# Side-chain swaps in a nanobody against a Bacillota DUF1934 domain-containing protein

Target, a DUF1934 domain-containing protein from Bacillota: MAKIPIRIHMISNDTVQDFETFGIYDANLGILKYVDCDSSKTHVLLDFHNGTLTRENKDIKFILTFDINKDKILNCKLKEMNQILSFNLKTISLEQQEHLFRVSYEIIVERETISKIYYEINY

Starting nanobody, numbered sequentially along its chain: EVQLVESGGGLVQAGGFLRLSCELRGSISRFYIVAWFRQAPGKEREFVAGMLIAKGDLEFVKGRFTISRDNAKSTVYLQMSSLKPEDTAIYFCARYDLLLGDPVGPLFKYWGRGTQVTVSS

This is the structural model for those sequences.
């Protein structure tokens, strides 16, 4: 299975990340997979059909669900603590074009926005 | 800068009790998890109890110990009762800020130096 070059651009609050890596894209299944540049080597799966982003490593499994029409959830599984937490996820904008995915979203806890994220993949 | 300072460890007889304290110093976010872990010599570090600090605190307890915090919200306690020799370990508190959707690095970024608990038979 061939890997393709991808570029990730992320703005989290005031912090900017840019990196290039290789990912696996399956157009028939509508998924893109890559490994994040963090020290925990977090596996990322973007599911274009379901509008979900999954981040998973040995400690966590986070599932983000995007929908511009209504608020959805961020599910956070904290593996060692055997806890599942759910937080409101508000999708501000969501765009998929050929070889480009963009989403802006907010995480809301107790009616307070705690994170504002812009996430862009060129693939 | 976030610092966690444990205290309250010591030597205790089996069947006794101890209360460990974790003082959170420095910048404090509104929403975070504080957890207690322990590590006995030659063993892997293991989760003991944790608490999500939010509007309503949520406790995660794996065993027979309890976790709480004071009203000032700067100190988290681990109440240990009915102590057994196998509870002998270094106890650490750790903190995870809810920086959700973009985890970088280990889940618990901030750790204290630990406090020794020794339970004699």
């Amino acid at each position: 299975m061939a890997k393709i070059p991808i570029r990730i651009h992320m703005i989290s609050n005031d912090t900017v990340q840019d990196f290039e890596t290789f990912g696996i894209y399956d157009a028939n299944l509508g998924i893109l997979k890559y490994v994040d540049c963090d020290s925990s080597k977090t596996h990322v799966l973007l599911d274009f059909h379901n509008g979900t982003l999954t981040r998973e490593n040995k400690d966590i499994k986070f599932i983000l669900t995007f929908d511009i029409n209504k608020d959805k959830i961020l599910n956070c599984k904290l593996k060692e603590m055997n806890q599942i937490l759910s937080f409101n996820l508000k999708t501000i904008s969501l765009e998929q074009q050929e070889h480009l995915f963009r989403v802006s979203y907010e995480i809301i806890v107790e009616r307070e926005t705690i994170s504002k994220i812009y996430y862009e993949i060129n693939y | 800068e976030v610092q966690l300072v444990e205290s309250g460890g010591g030597l205790v007889q089996a069947g006794g009790f101890l209360r460990l304290s974790c003082e959170l110093r420095g910048s404090i976010s509104r929403f975070y998890i504080v957890a207690w872990f322990r590590q006995a010599p030659g063993k892997e570090r293991e989760f003991v109890a944790g608490m999500l600090i939010a509007k309503g605190d949520l406790e995660f307890v794996k065993g027979r110990f309890t976790i709480s915090r004071d009203n000032a919200k700067s100190t988290v306690y681990l109440q240990m009762s009915s102590l057994k020799p196998e509870d002998t370990a270094i106890y650490f508190c750790a903190r995870y800020d809810l920086l959700l959707g973009d985890p970088v690095g280990p889940l618990f970024k901030y750790w204290g130096r630990g406090t020794q608990v020794t339970v004699s038979s």

All structures and changes in binding described here are computational predictions rather than experimental observations.

## CDR2 and the CDR3 loop

With p.Ala54Thr + p.Val104Pro + p.Gly105Thr, the modelled interaction gets stronger. Binder Ala54 only grazes target Glu110, whereas threonine packs against it and forms a hydrogen bond. In CDR3, Pro104 trades valine's packing on target Asp38 for a backbone hydrogen bond to target Asn57, which Thr105 also bonds. The new polar contacts and a stiffer loop may both help, though no swap is tested alone. This design becomes the baseline.

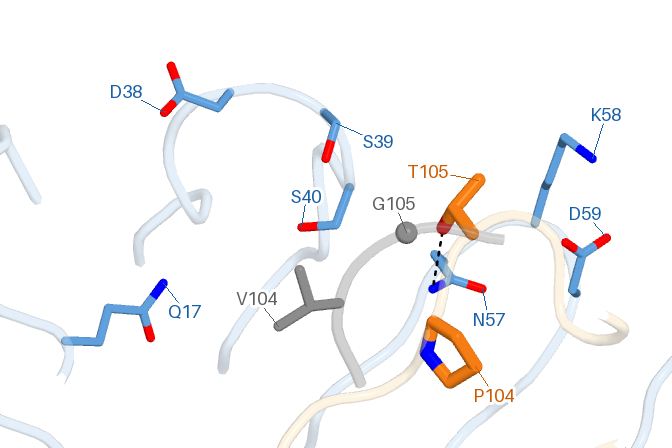
Swaps p.Val104Pro and p.Gly105Thr near target Asp38, Asn57 and Asp59, with old side chains gray, new ones orange and target residues blue. Dashes in these pictures mark polar contacts in a single prediction; the text goes by what most predictions agree on, which may be fewer bonds.

The p.Pro106Gly design is predicted to bind worse. Proline only brushes target Asp59, and glycine makes no lasting contact. Binder Leu100 and Pro103 lose packing on target Phe62 and Thr42, respectively, suggesting that glycine's flexibility unsettles the loop.

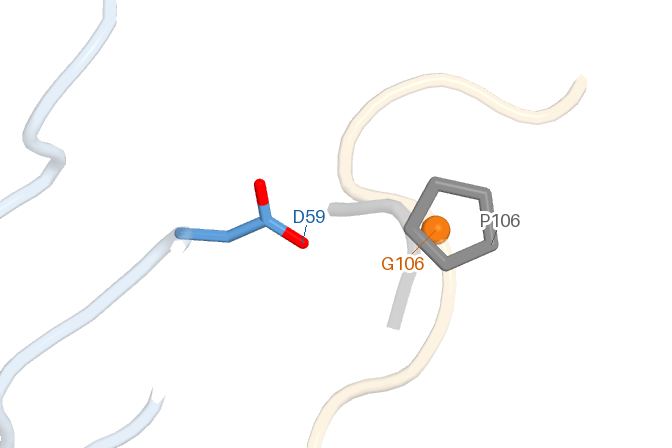
Swap p.Pro106Gly beside target Asp59.

For p.Thr54Lys + p.Thr105His + p.Pro106Arg, the modelled interaction weakens. Binder Lys54 replaces the hydrogen bond to target Glu110 with a salt bridge, but His105 loses the bond to target Asn57 and Arg106 finds no steady partner. The added charge pair evidently does not offset the other changes.

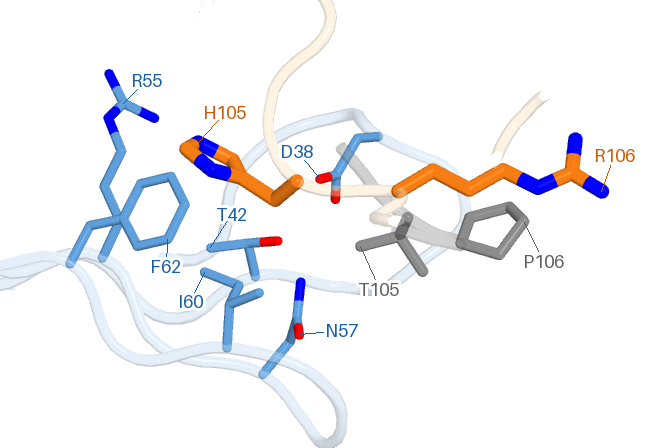
Swaps p.Thr105His and p.Pro106Arg near target Asp38, Arg55 and Asn57, with the old binder overlaid on the new pose.

## CDR1 and CDR3 along the target's strands

The design carrying p.Phe31Trp + p.Leu98Ile + p.Gly101Arg is predicted to bind worse. Binder Trp31 keeps phenylalanine's packing on target Val109, Glu112 and Ile114, Ile98 still meets target Phe87, and Arg101, like glycine, only skims the surface. These largely unchanged contacts do not explain the decline.

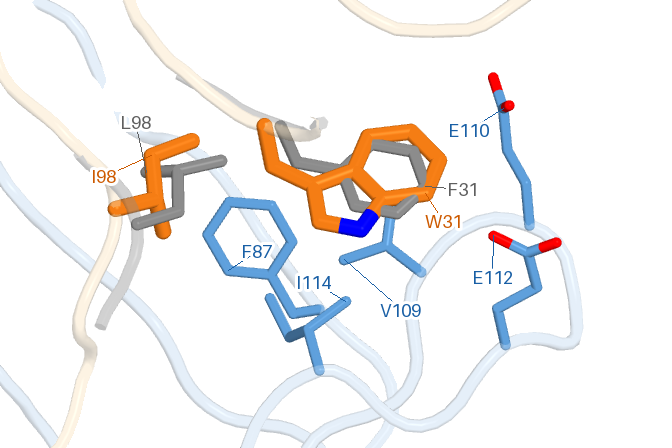
Swaps p.Phe31Trp and p.Leu98Ile with target Phe87, Val109, Glu112 and Ile114.

After p.Pro106Phe, the modelled interaction is about as strong as the baseline's. The ring packs on target Arg55, Ile60 and Phe62, which proline does not. However, the pose shifts, and binder Phe31 and Lys55 lose packing on target Glu112 and Glu110, so gains and losses may cancel. The swap is not kept.

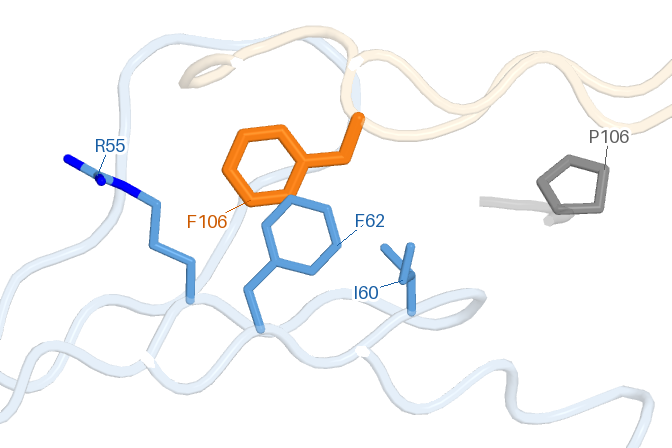
Swap p.Pro106Phe against target Arg55, Ile60 and Phe62, with the old binder overlaid on the new pose.

Predicted binding is also essentially unchanged by p.Asp102Gly. Binder Asp102 forms a salt bridge with target Arg55 but lies near the similarly charged target Asp36. Glycine removes attraction and repulsion together, which may explain the even result, although the pose also moves. Aspartate stays.

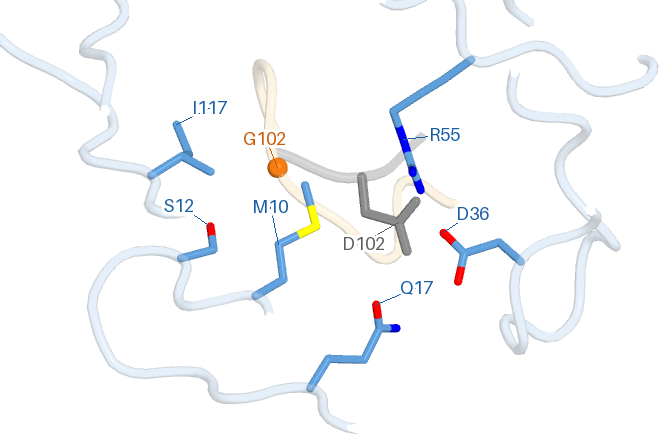
Swap p.Asp102Gly near target Ser12, Asp36, Arg55 and Ile117.

With p.Phe31Arg, the nanobody is predicted to bind worse. Arginine forms a salt bridge with target Glu112 and still packs on Ile114, but leaves Val109. In the shifted pose, binder Lys55 also loses its backbone hydrogen bond to target Glu110. This partly hydrophobic patch appears better served by a ring than by a charge.

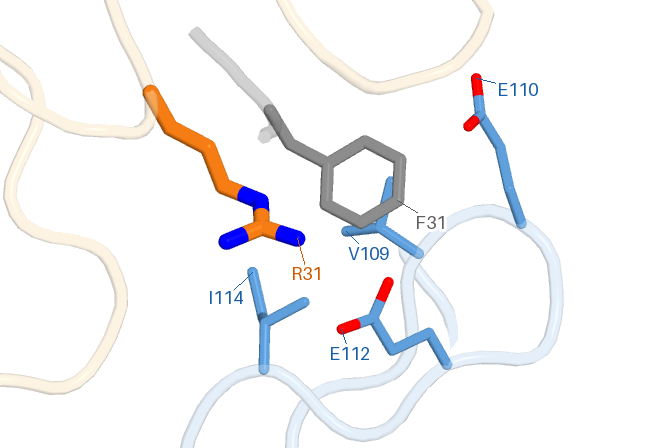
Swap p.Phe31Arg among target Val109, Glu110, Glu112 and Ile114.

The modelled interaction gets weaker with p.Thr105Arg + p.Pro106Val + p.Leu107Asp. Binder Val106 gains packing on target Ile60, but Arg105 gives up the hydrogen bond to target Asn57 as the pose changes. Binder Leu107 packs on target Asp59, Ile60 and Leu78 and bonds to Asp59 through its backbone, and aspartate keeps none of this. An acid is plausibly ill suited to these acidic and hydrophobic neighbours.

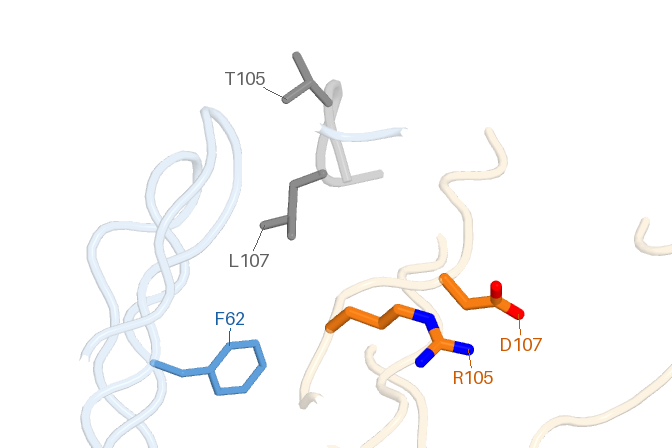
Swaps p.Thr105Arg and p.Leu107Asp with target Phe62, with the old binder overlaid on the new pose.

The p.Leu100Met design is predicted to bind worse. Leucine sits against a hydrophobic cluster of target Phe62, Leu74, Phe87, Ile107 and Ile114, with a backbone hydrogen bond to target Ser115. Methionine leaves this site and merely grazes target Ser12 and Asn13. Both side chains are nonpolar, so leucine's branched shape probably matters.

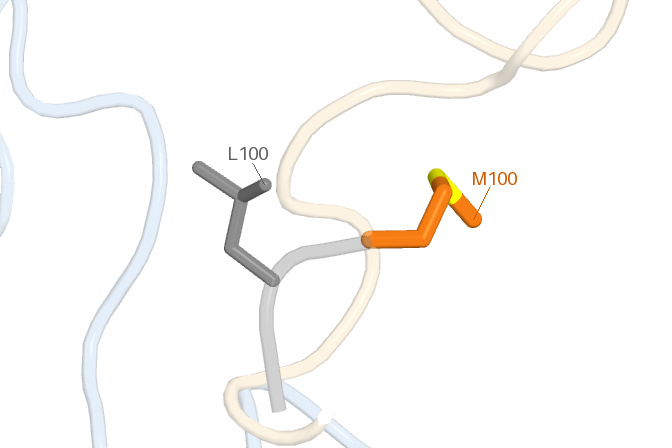
Swap p.Leu100Met, with the old binder overlaid on the new pose and no target residue near enough to draw.

Under p.Leu99Tyr + p.Pro106Thr + p.Phe108Tyr, the modelled interaction holds roughly level. Binder positions 99 and 106 have little target contact before or after, while Tyr108 loses phenylalanine's packing on target Met81. The pose shifts and brings binder Ile33 and Ala35 onto Met81, perhaps compensating. The baseline is retained.

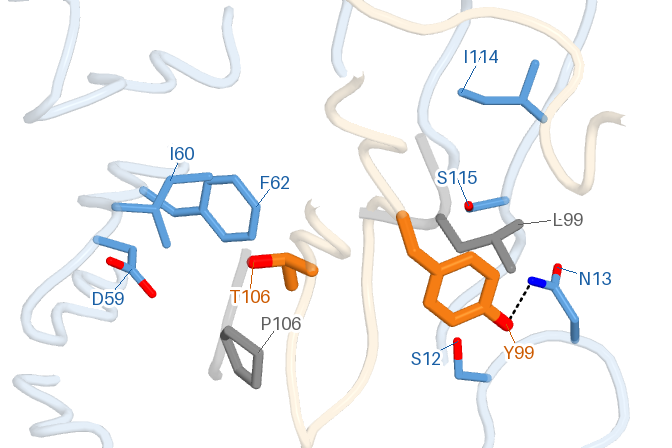
Swaps p.Leu99Tyr and p.Pro106Thr near target Ser12, Asn13, Asp59 and Phe62.

## Contacts around target Glu110 and across CDR3

Combining p.Phe31Arg + p.Thr54Ile + p.Leu107Val weakens the modelled interaction. Binder Arg31 exchanges the ring's packing for a hydrogen bond to the backbone of target Ile114. Binder Ile54 packs on target Val109 and Ile114 but cannot form threonine's bond to Glu110, and the shorter Val107 loses leucine's contacts. The pose moves, and binder Arg30 loses its salt bridge with target Glu112. Arg31 is unfavourable alone, so the cost of the other swaps is uncertain.

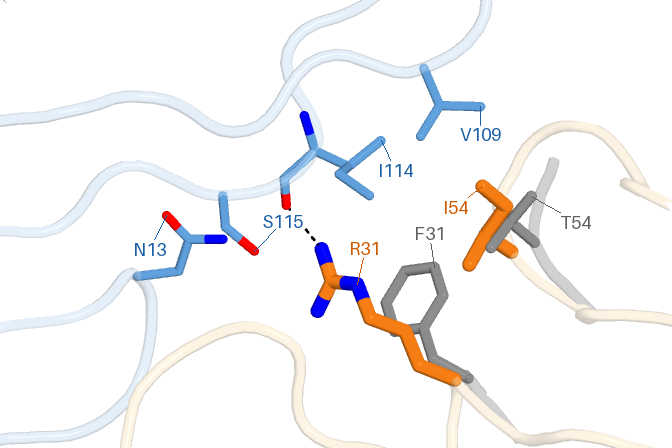
Swaps p.Phe31Arg and p.Thr54Ile near target Val109 and Ile114, with the old binder overlaid on the new pose.

The p.Leu98Gln + p.Pro103Gln + p.Pro104Gln design is predicted to bind about as well as the baseline. Binder Gln98 leaves target Phe87, Gln104 loses the backbone bond to target Asn57, and Gln103 packs on target Met10 instead of Thr42, Arg55, Ile60 and Phe62. In the altered pose binder Phe31 reaches Phe87, but the contacts do not fully explain this tolerance. These swaps are not carried forward.

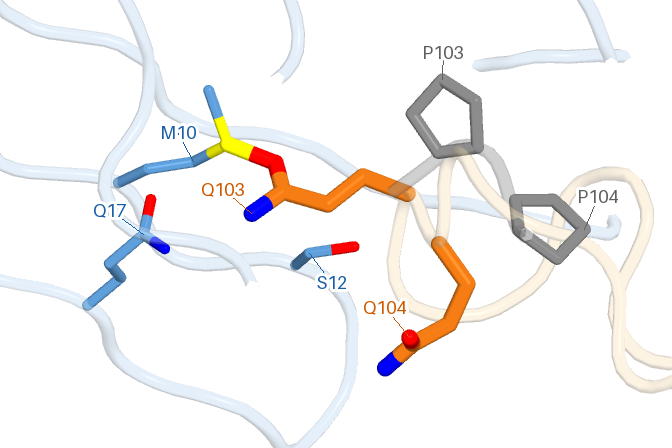
Swaps p.Pro103Gln and p.Pro104Gln near target Met10, Ser12 and Gln17, with the old binder overlaid on the new pose.

With p.Thr54Phe + p.Leu58Ile + p.Leu98Phe, the design is predicted to bind worse. Binder Phe54 drops the hydrogen bond to target Glu110 and packs on Val109, Glu112 and Ile114, while binder Phe31 loses Val109 and Glu112. The two rings may compete for one patch. As the pose shifts, binder Phe98 packs on target Leu78 instead of Phe87, and Ile58 loses a marginal contact with target Leu85.

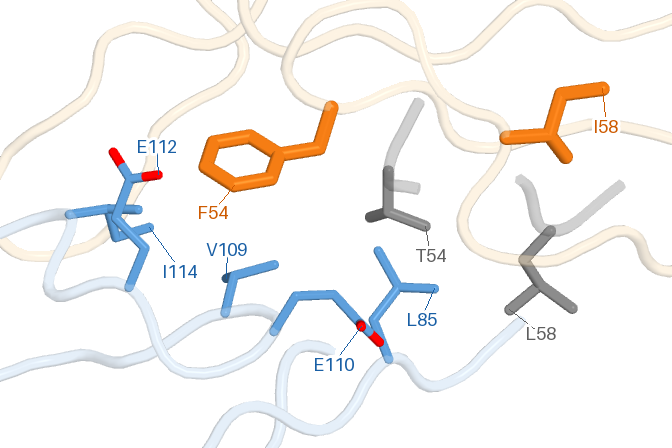
Swaps p.Thr54Phe and p.Leu58Ile near target Leu85, Val109, Glu110 and Ile114.

The swap p.Lys55Glu makes the modelled interaction stronger. Like lysine, glutamate packs on target Glu110 and bonds to it through the backbone, but it also brings two negative charges together, so local chemistry does not explain the gain. New packing elsewhere may contribute: binder Phe47 on target Glu80, binder Phe60 on target Leu78, and binder Thr105 on target Asn57. This design becomes the baseline.

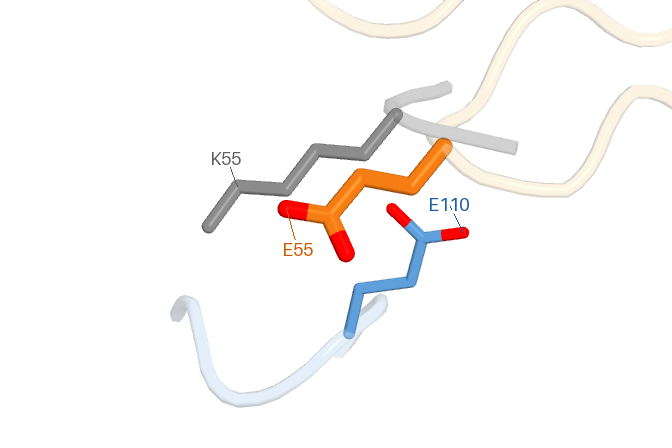
Swap p.Lys55Glu beside target Glu110.

Against that baseline, p.Leu100Asn + p.Asp102Tyr + p.Leu107Lys is predicted to bind far worse. Polar Asn100 abandons the target's hydrophobic cluster, and Lys107 loses leucine's packing on target Asp59 and Leu78 along with the backbone bond. Binder Tyr102 packs on target Met10, Arg55 and Tyr119 and replaces the Arg55 salt bridge with a hydrogen bond. The pose shifts and the grip on target Glu110 loosens. Losing both leucines is a likely cause, though their effects are not separated.

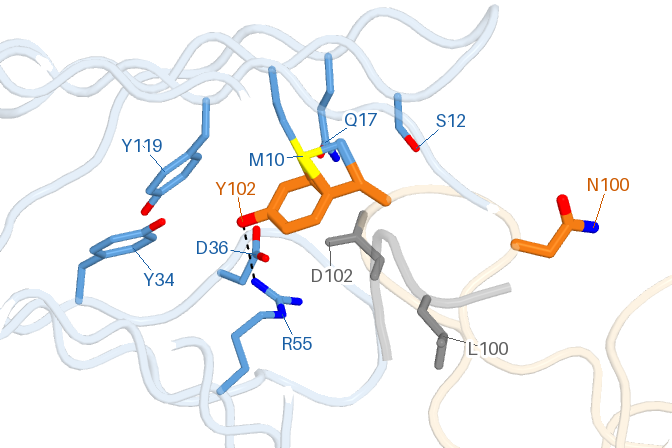
Swaps p.Leu100Asn and p.Asp102Tyr near target Met10, Asp36, Arg55 and Tyr119.

## The whole interface

The best design carries p.Ala54Thr + p.Lys55Glu + p.Val104Pro + p.Gly105Thr. It is predicted to bind far better than the starting nanobody, with a confidently modelled interface.

Final sequence: EVQLVESGGGLVQAGGFLRLSCELRGSISRFYIVAWFRQAPGKEREFVAGMLITEGDLEFVKGRFTISRDNAKSTVYLQMSSLKPEDTAIYFCARYDLLLGDPPTPLFKYWGRGTQVTVSS

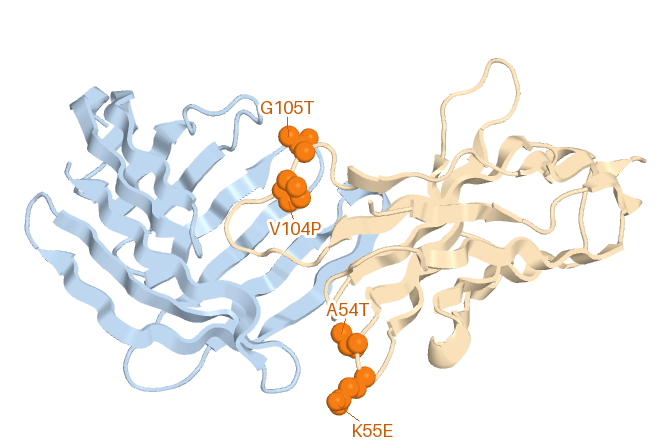
The final complex, with the target pale blue, the binder pale orange and side chains that differ from the start as orange spheres.

The predictions favour leucine at binder position 100, against the target cluster around Phe62 and Phe87, and phenylalanine at 31, on target Val109 and Ile114. Single swaps support both choices. They also favour Leu107 near target Asp59 and Leu78, and small polar threonines at 54 and 105, facing target Glu110 and the Asn57–Asp59 turn, although that evidence comes from combined swaps. Glutamate is preferred to lysine at binder position 55, despite the neighbouring acid.

In the final model, binder Arg30 pairs with target Glu112, and framework Phe37, Phe47 and Phe60 cover the region around target Glu80 and Met81, but none is varied. Binder positions 98, 99, 102–104 and 108 tolerate some changes without a predicted gain. The predictions argue against glycine at 106, methionine at 100, and polar or charged replacements for Phe31, Leu100 and Leu107. A new salt bridge or extra packing does not by itself predict better binding when established contacts are lost.